User: How does a small helical binder cover a surface where oily phenylalanine, leucine and methionine side chains lie beside amides that need hydrogen-bond partners? The target is a bacterial histidine-containing phosphotransfer (HPt) domain protein.

Target sequence: MTDRFRQERIKNYLLNQFNLPAEQIETMIPGFITSLADHLAKLEEAFHGGDLEKLGRAGHTIKGALLNLGLHECADLAYEIEKKGKKQQGDSELERLFVTLRDTLQPYLQ

Starting minibinder, 78 residues: DRAVREVTQSFRDAMASDATSDELVDLAMALMPVILKLKARLEADPGGEDAGTIRRDIASLKAQLKTVFRVLAEKMAQ

Advisor: It has to bury the oily groups without stranding the polar ones, here using its second and third helices. All structures and binding outcomes in this discussion are computed predictions, with no assay behind them. Each mutant is made from the incumbent, the best design so far, and compared with it.

User: Binder K39, in helix 2, hydrogen-bonds to the backbone of target Q17. True or false: K39->E would cost some binding.

Advisor: False; predicted binding is retained, and the start remains the incumbent. E39 also hydrogen-bonds to target Q17, though no longer to its backbone. A glutamine amide can both donate and accept, which may explain why either charge is tolerated.

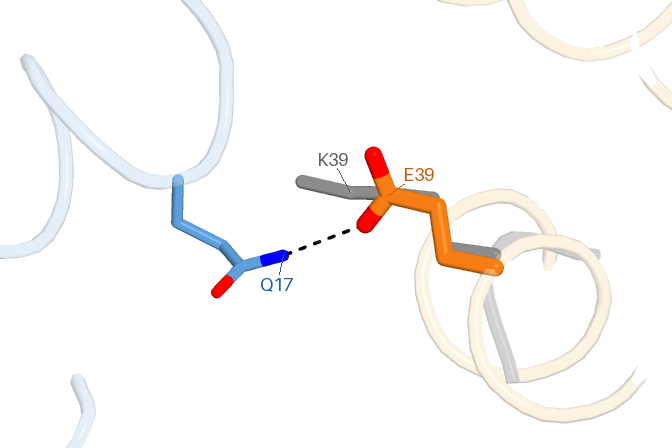
K39->E beside target Q17, with the old side chain gray, the new one orange and target residues blue. In every panel, a dashed line is a polar contact in that particular model; some don't hold up in repeat predictions, and the text doesn't count them.

User: Binder M32 touches target L14, F18, F32 and N68, K39 bonds to target Q17, and K66 meets target P21. Would dropping the mutant with M32->I, K39->R and K66->E mean missing a better binder?

Advisor: No, drop it; predicted binding declines. R39 bonds to target Q17 and E66 adds target L20, but I32 loses target L14 and F32, and binder L36 leaves target Q17. Isoleucine's shorter reach may matter, though no change is isolated.

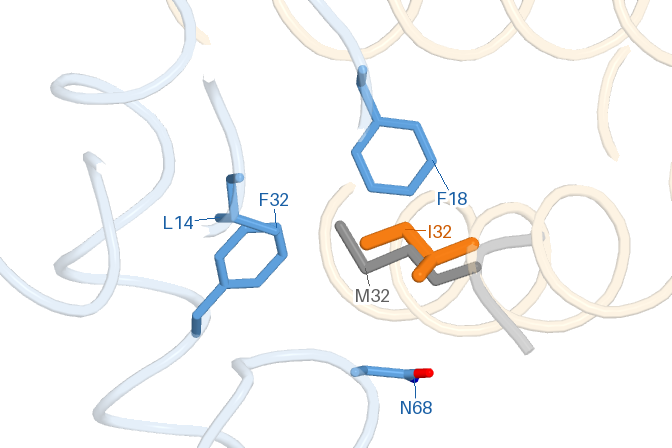
M32->I with target L14, F18, F32 and N68.

User: Binder M29 lies against target F32, A65 and N68, K62 against target F18, and F69 among target L20, Q24, I25, M28 and F32. Does combining M29->Q, K62->Y and F69->W sacrifice binding strength?

Advisor: Yes, modelled strength is sacrificed. Q29 gives up packing against target A65 and N68 but bonds to target S35, Y62 bonds to the backbone of target Q17, and W69 adds target L14. Added polarity or bulk beside oily residues may outweigh these new contacts.

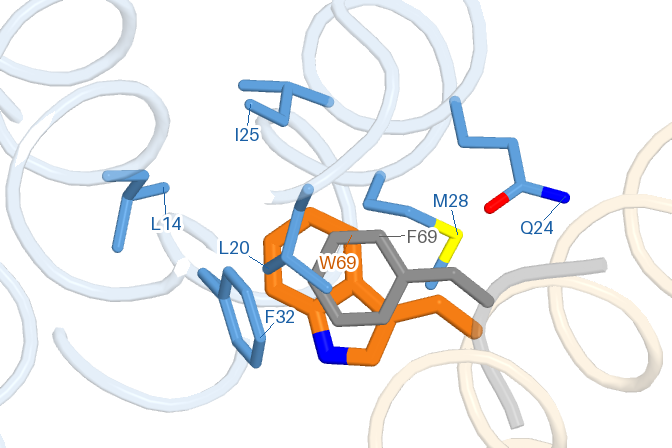
F69->W among target L14, L20, Q24, I25, M28 and F32.

User: Binder A73, in helix 3, rests on target T27. Is the A73->P mutant stronger or weaker than the incumbent?

Advisor: Neither; it is predicted to be about on par. P73 keeps that contact. Proline usually strains a helix, and the contacts don't explain why it is tolerated here.

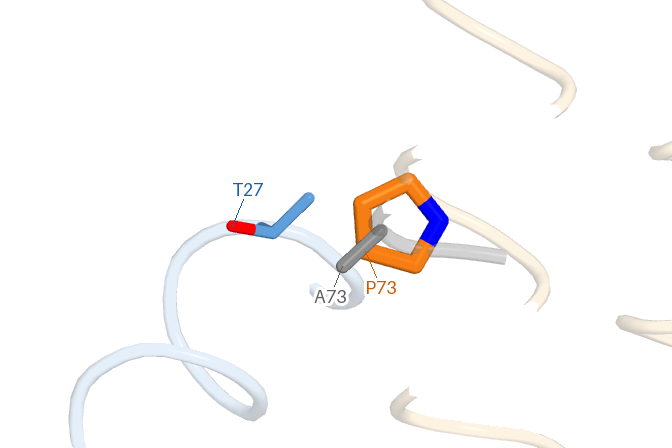
A73->P beside target T27.

User: Binder K66 leans on target P21. True or false: relative to the incumbent, K66->L would favor binding.

Advisor: False; computed binding is essentially unaffected. L66 touches target L20 and P21, while binder A73 loses target T27. Lysine's carbon stem may already supply the packing useful here.

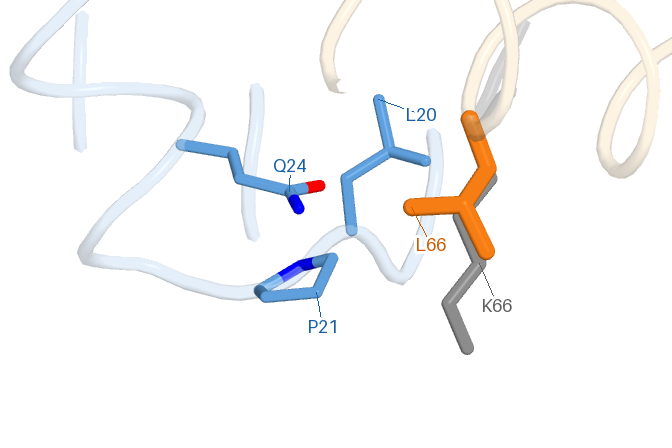
K66->L with target L20, P21 and Q24.

User: Binder M76 only grazes target T27. Would you expect M76->Q to destabilise the complex?

Advisor: No, predicted stability stays about the same. Q76 is just as marginal a contact, and binder A73 slips off target T27. This edge probably contributes little in the starting design.

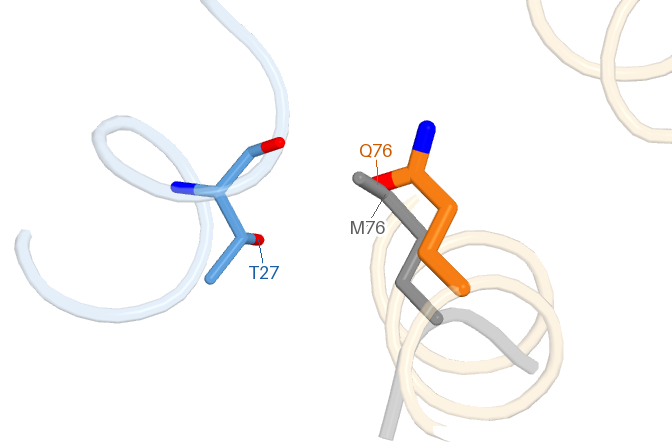
M76->Q beside target T27.

User: Binder A28 touches target F32, L65 touches target F18 and L20, and F69 spans the patch from target L20 to F32. True or false: A28->S, L65->F and F69->M together would cost binding.

Advisor: True, and the predicted loss is large. S28 only brushes target M28 and F32, M69 loses target F32, and F65 keeps the same partners. Binder M29 and A73 also lose packing against target N68 and T27, respectively. Uncovering target F32 is a plausible cause, but any of the changes could contribute.

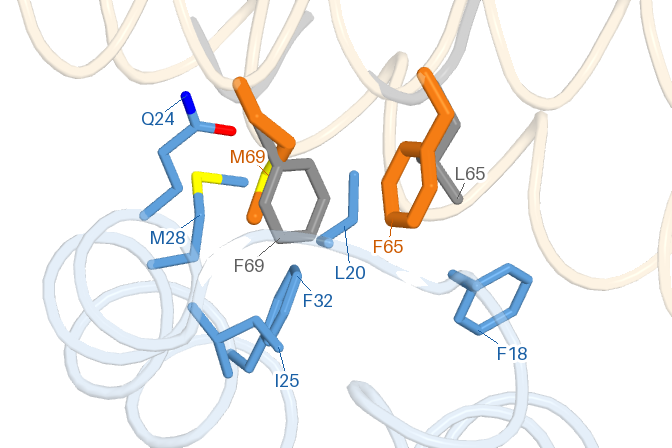
F69->M and L65->F with target F18, L20, Q24, I25, M28 and F32.

User: Binder L36, in helix 2, sits against target Q17 and F18. I'm tempted to drop L36->Y. Would I miss a better binder?

Advisor: No, it is predicted to bind about the same. Y36 keeps both partners, reaches target N68 and bonds to its backbone, while binder K66 gains target L20. The new bond may only repay the cost of taking the hydroxyl out of water.

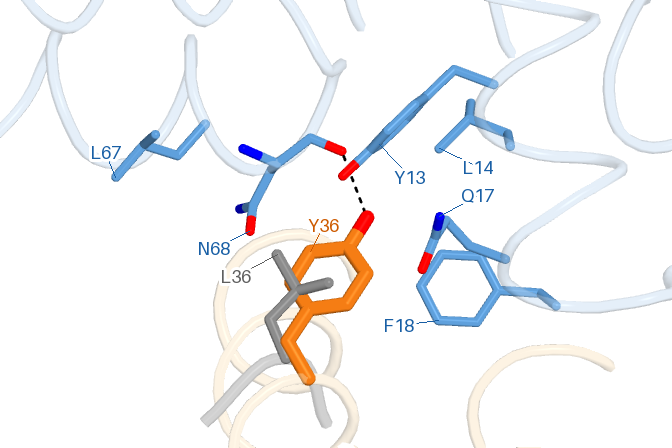
L36->Y with target Y13, L14, Q17, F18, L67 and N68.

User: Does L65->F alone, where helix 3 meets target F18 and L20, sacrifice strength?

Advisor: Yes, predicted strength falls. F65 has the same partners and binder K66 gains target L20, so lost contacts don't explain it. The rigid ring may fit this space less well than leucine.

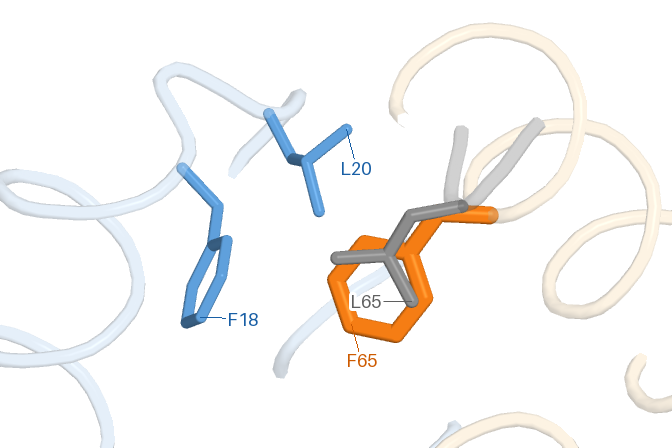
L65->F against target F18 and L20.

User: Binder P33, within helix 2, scarcely reaches target N68. Is the P33->S mutant stronger or weaker than the incumbent?

Advisor: Far stronger in the prediction, and it becomes the incumbent. S33 makes a backbone hydrogen bond with target N68. Proline lacks an amide hydrogen and constrains the backbone, so its removal may let the helix settle against the target. That could matter more than serine's hydroxyl.

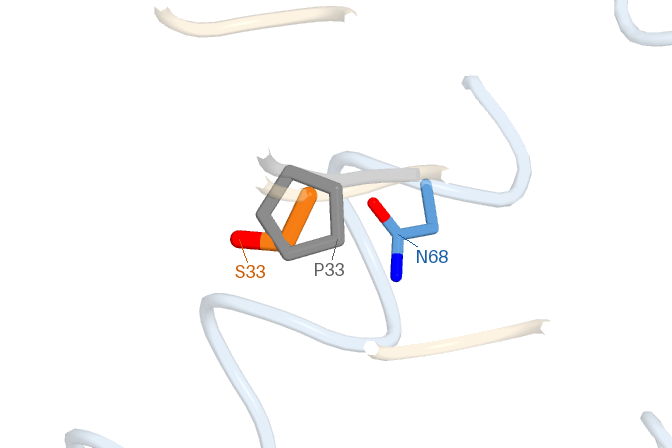
P33->S beside target N68.

User: With S33 carried forward, binder K39 bonds to target Q17, K62 touches target F18 and bonds to target N19, and F69 fills its usual patch. True or false: K39->Y, K62->N and F69->N would favor binding.

Advisor: False; they are predicted to disfavor it. Y39 and N62 merely skim target Q17 and F18, respectively, and N69 retains only target Q24 and M28. A small amide probably replaces the buried ring poorly, though the blame cannot be divided.

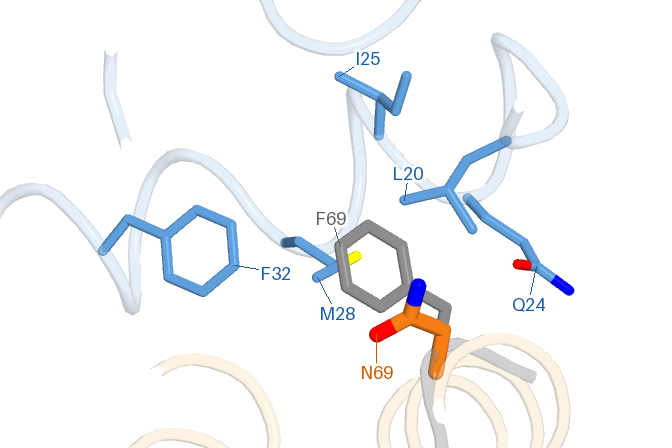
F69->N among target L20, Q24, I25, M28 and F32.

User: Binder M32 contacts target F18, F32 and N68, I35 contacts target F18, and R70 grazes target Q24. Would you expect M32->A, I35->H and R70->L to destabilise the complex?

Advisor: Yes, the predicted destabilisation is large. No reliable binding arrangement emerges, so the new contacts are unknown. Shrinking one oily side chain and making another polar may leave target F18 poorly covered.

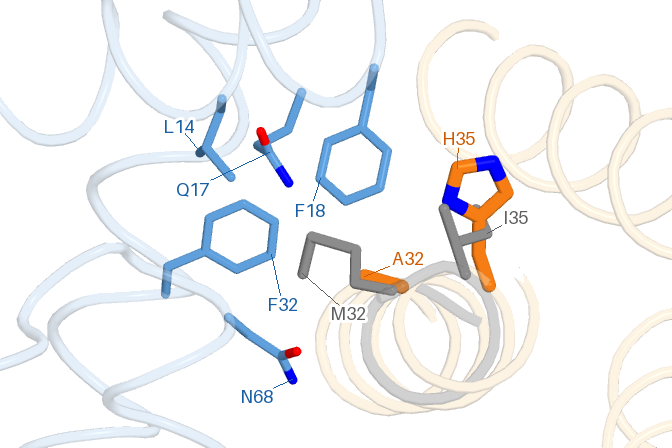
M32->A and I35->H with target L14, Q17, F18, F32 and N68.

User: In this incumbent, binder K39 bonds to both the backbone and side chain of target Q17. True or false: K39->E would now cost binding.

Advisor: False; modelled binding is again retained. E39 keeps only the side-chain bond, and binder K62 leaves target F18. A positive charge at binder position 39 appears dispensable.

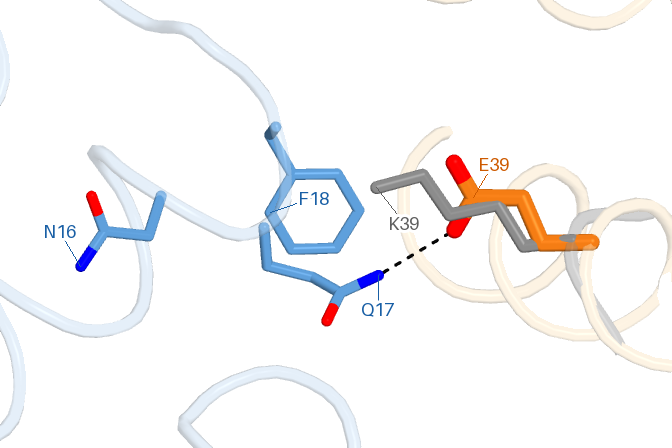
K39->E with target N16, Q17 and F18.

User: Besides binder K39 on target Q17, L72 rests on target M28 and M76 now on target T27. Would dropping the combination K39->Y, L72->M and M76->I mean missing a better binder?

Advisor: Yes, keep it; it is predicted to bind better and becomes the incumbent. Y39 lies against target Q17 and bonds to its backbone, M72 and I76 keep their predecessors' partners, and binder L36 gains target L67. Closer fit at both ends of the interface may help, but the credit belongs to the set.

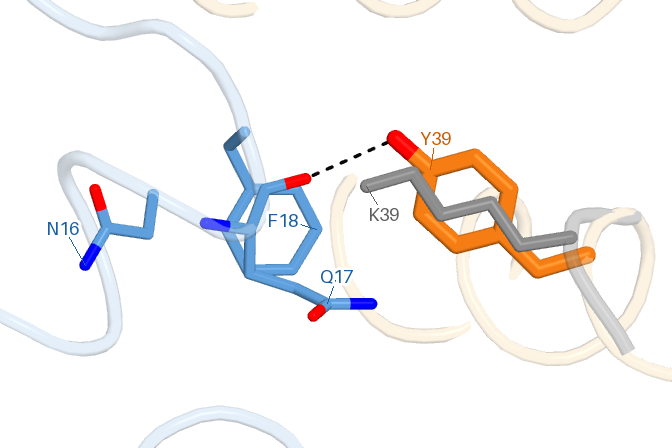
K39->Y with target N16, Q17 and F18.

User: In helix 3, binder D57 has no lasting target contact, R70 brushes target Q24, and M72 touches target M28. Do D57->E, R70->S and M72->Y sacrifice strength?

Advisor: No, computed strength is preserved, and the incumbent stays. E57 and S70 remain peripheral, Y72 adds target T27, and binder A28 gains target M28. This rim seems to have room for a ring without clearly rewarding it.

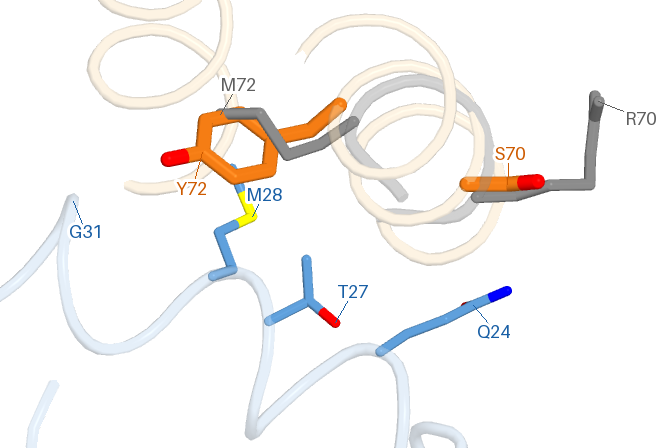
M72->Y and R70->S with target Q24, T27, M28 and G31.

User: Binder M32, I35 and L65 all touch target F18, with M32 also on target F32 and N68, and L65 on target L20. Is the mutant with M32->I, I35->H and L65->F stronger or weaker than the incumbent?

Advisor: Far weaker, by prediction. The new residues keep those partners, yet binder S33 loses its backbone bond with target N68, L36 loses target L67, and K62 loses target F18. Altered shapes around target F18 may shift the whole interface. Only L65->F has also proved unfavorable alone in the predictions.

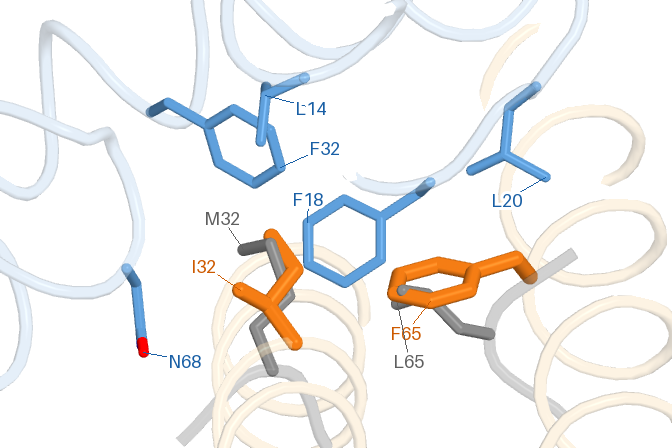
M32->I and L65->F with target L14, F18, L20, F32 and N68.

User: Binder L36 now touches target Q17, F18 and L67. True or false: L36->A would favor binding.

Advisor: False; it is expected to disfavor binding. A36 makes no sustained contact and binder K62 leaves target F18, although binder S33 gains a hydrogen bond to target N68. Since tyrosine is tolerated here in the starting design, alanine is probably just too short.

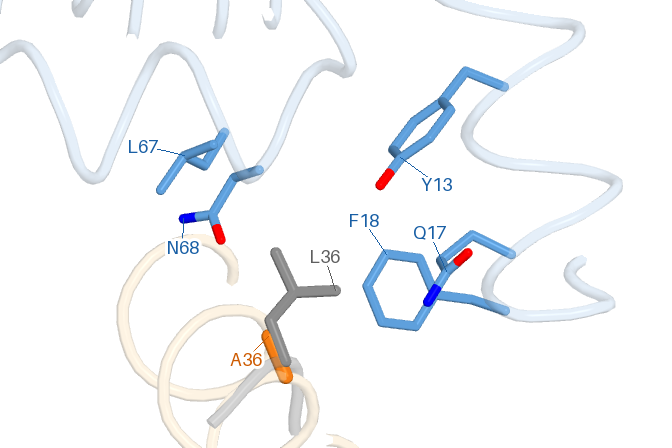
L36->A with target Y13, Q17, F18, L67 and N68.

User: Which design comes out best overall?

Advisor: The one carrying P33->S, K39->Y, L72->M and M76->I. It is predicted to bind far better than the start, with a confidently modelled interface.

Final sequence: DRAVREVTQSFRDAMASDATSDELVDLAMALMSVILKLYARLEADPGGEDAGTIRRDIASLKAQLKTVFRVMAEKIAQ

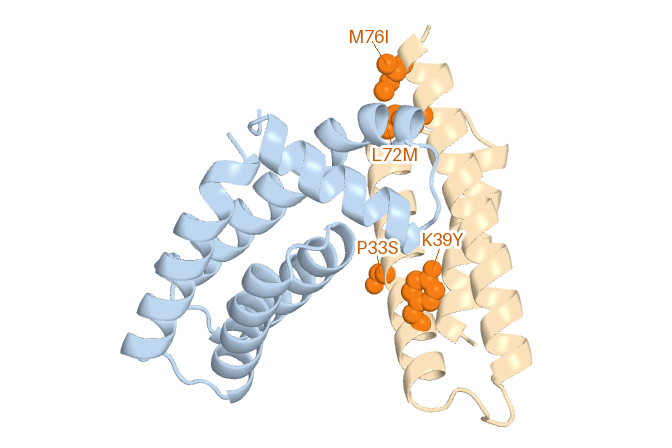
The final complex, with the target pale blue, the binder pale orange and side chains that differ from the start as orange spheres.

User: What does this target want from a binder?

Advisor: The predictions favor a closely fitted oily core. Binder M32, I35, L36 and L65 surround target F18, while binder V25, A28, M29, M32 and F69 cover target F32. Binder position 36 needs reach, and 65 prefers leucine to phenylalanine. Keeping M32, I35 and F69 also looks prudent, although their replacements fare badly only in company with other changes and are never tried alone.

Beside that core, the clearest predicted gain comes from serine in place of proline at binder position 33, with a backbone bond to target N68. The binder's rim is more permissive: Y39, M72 and I76 help as a set, and positions 39, 66, 73 and 76 each tolerate a quite different side chain. The predictions argue against proline at 33, against shrinking, enlarging or adding polarity to several core residues at once, and against assuming that extra contacts mean tighter binding.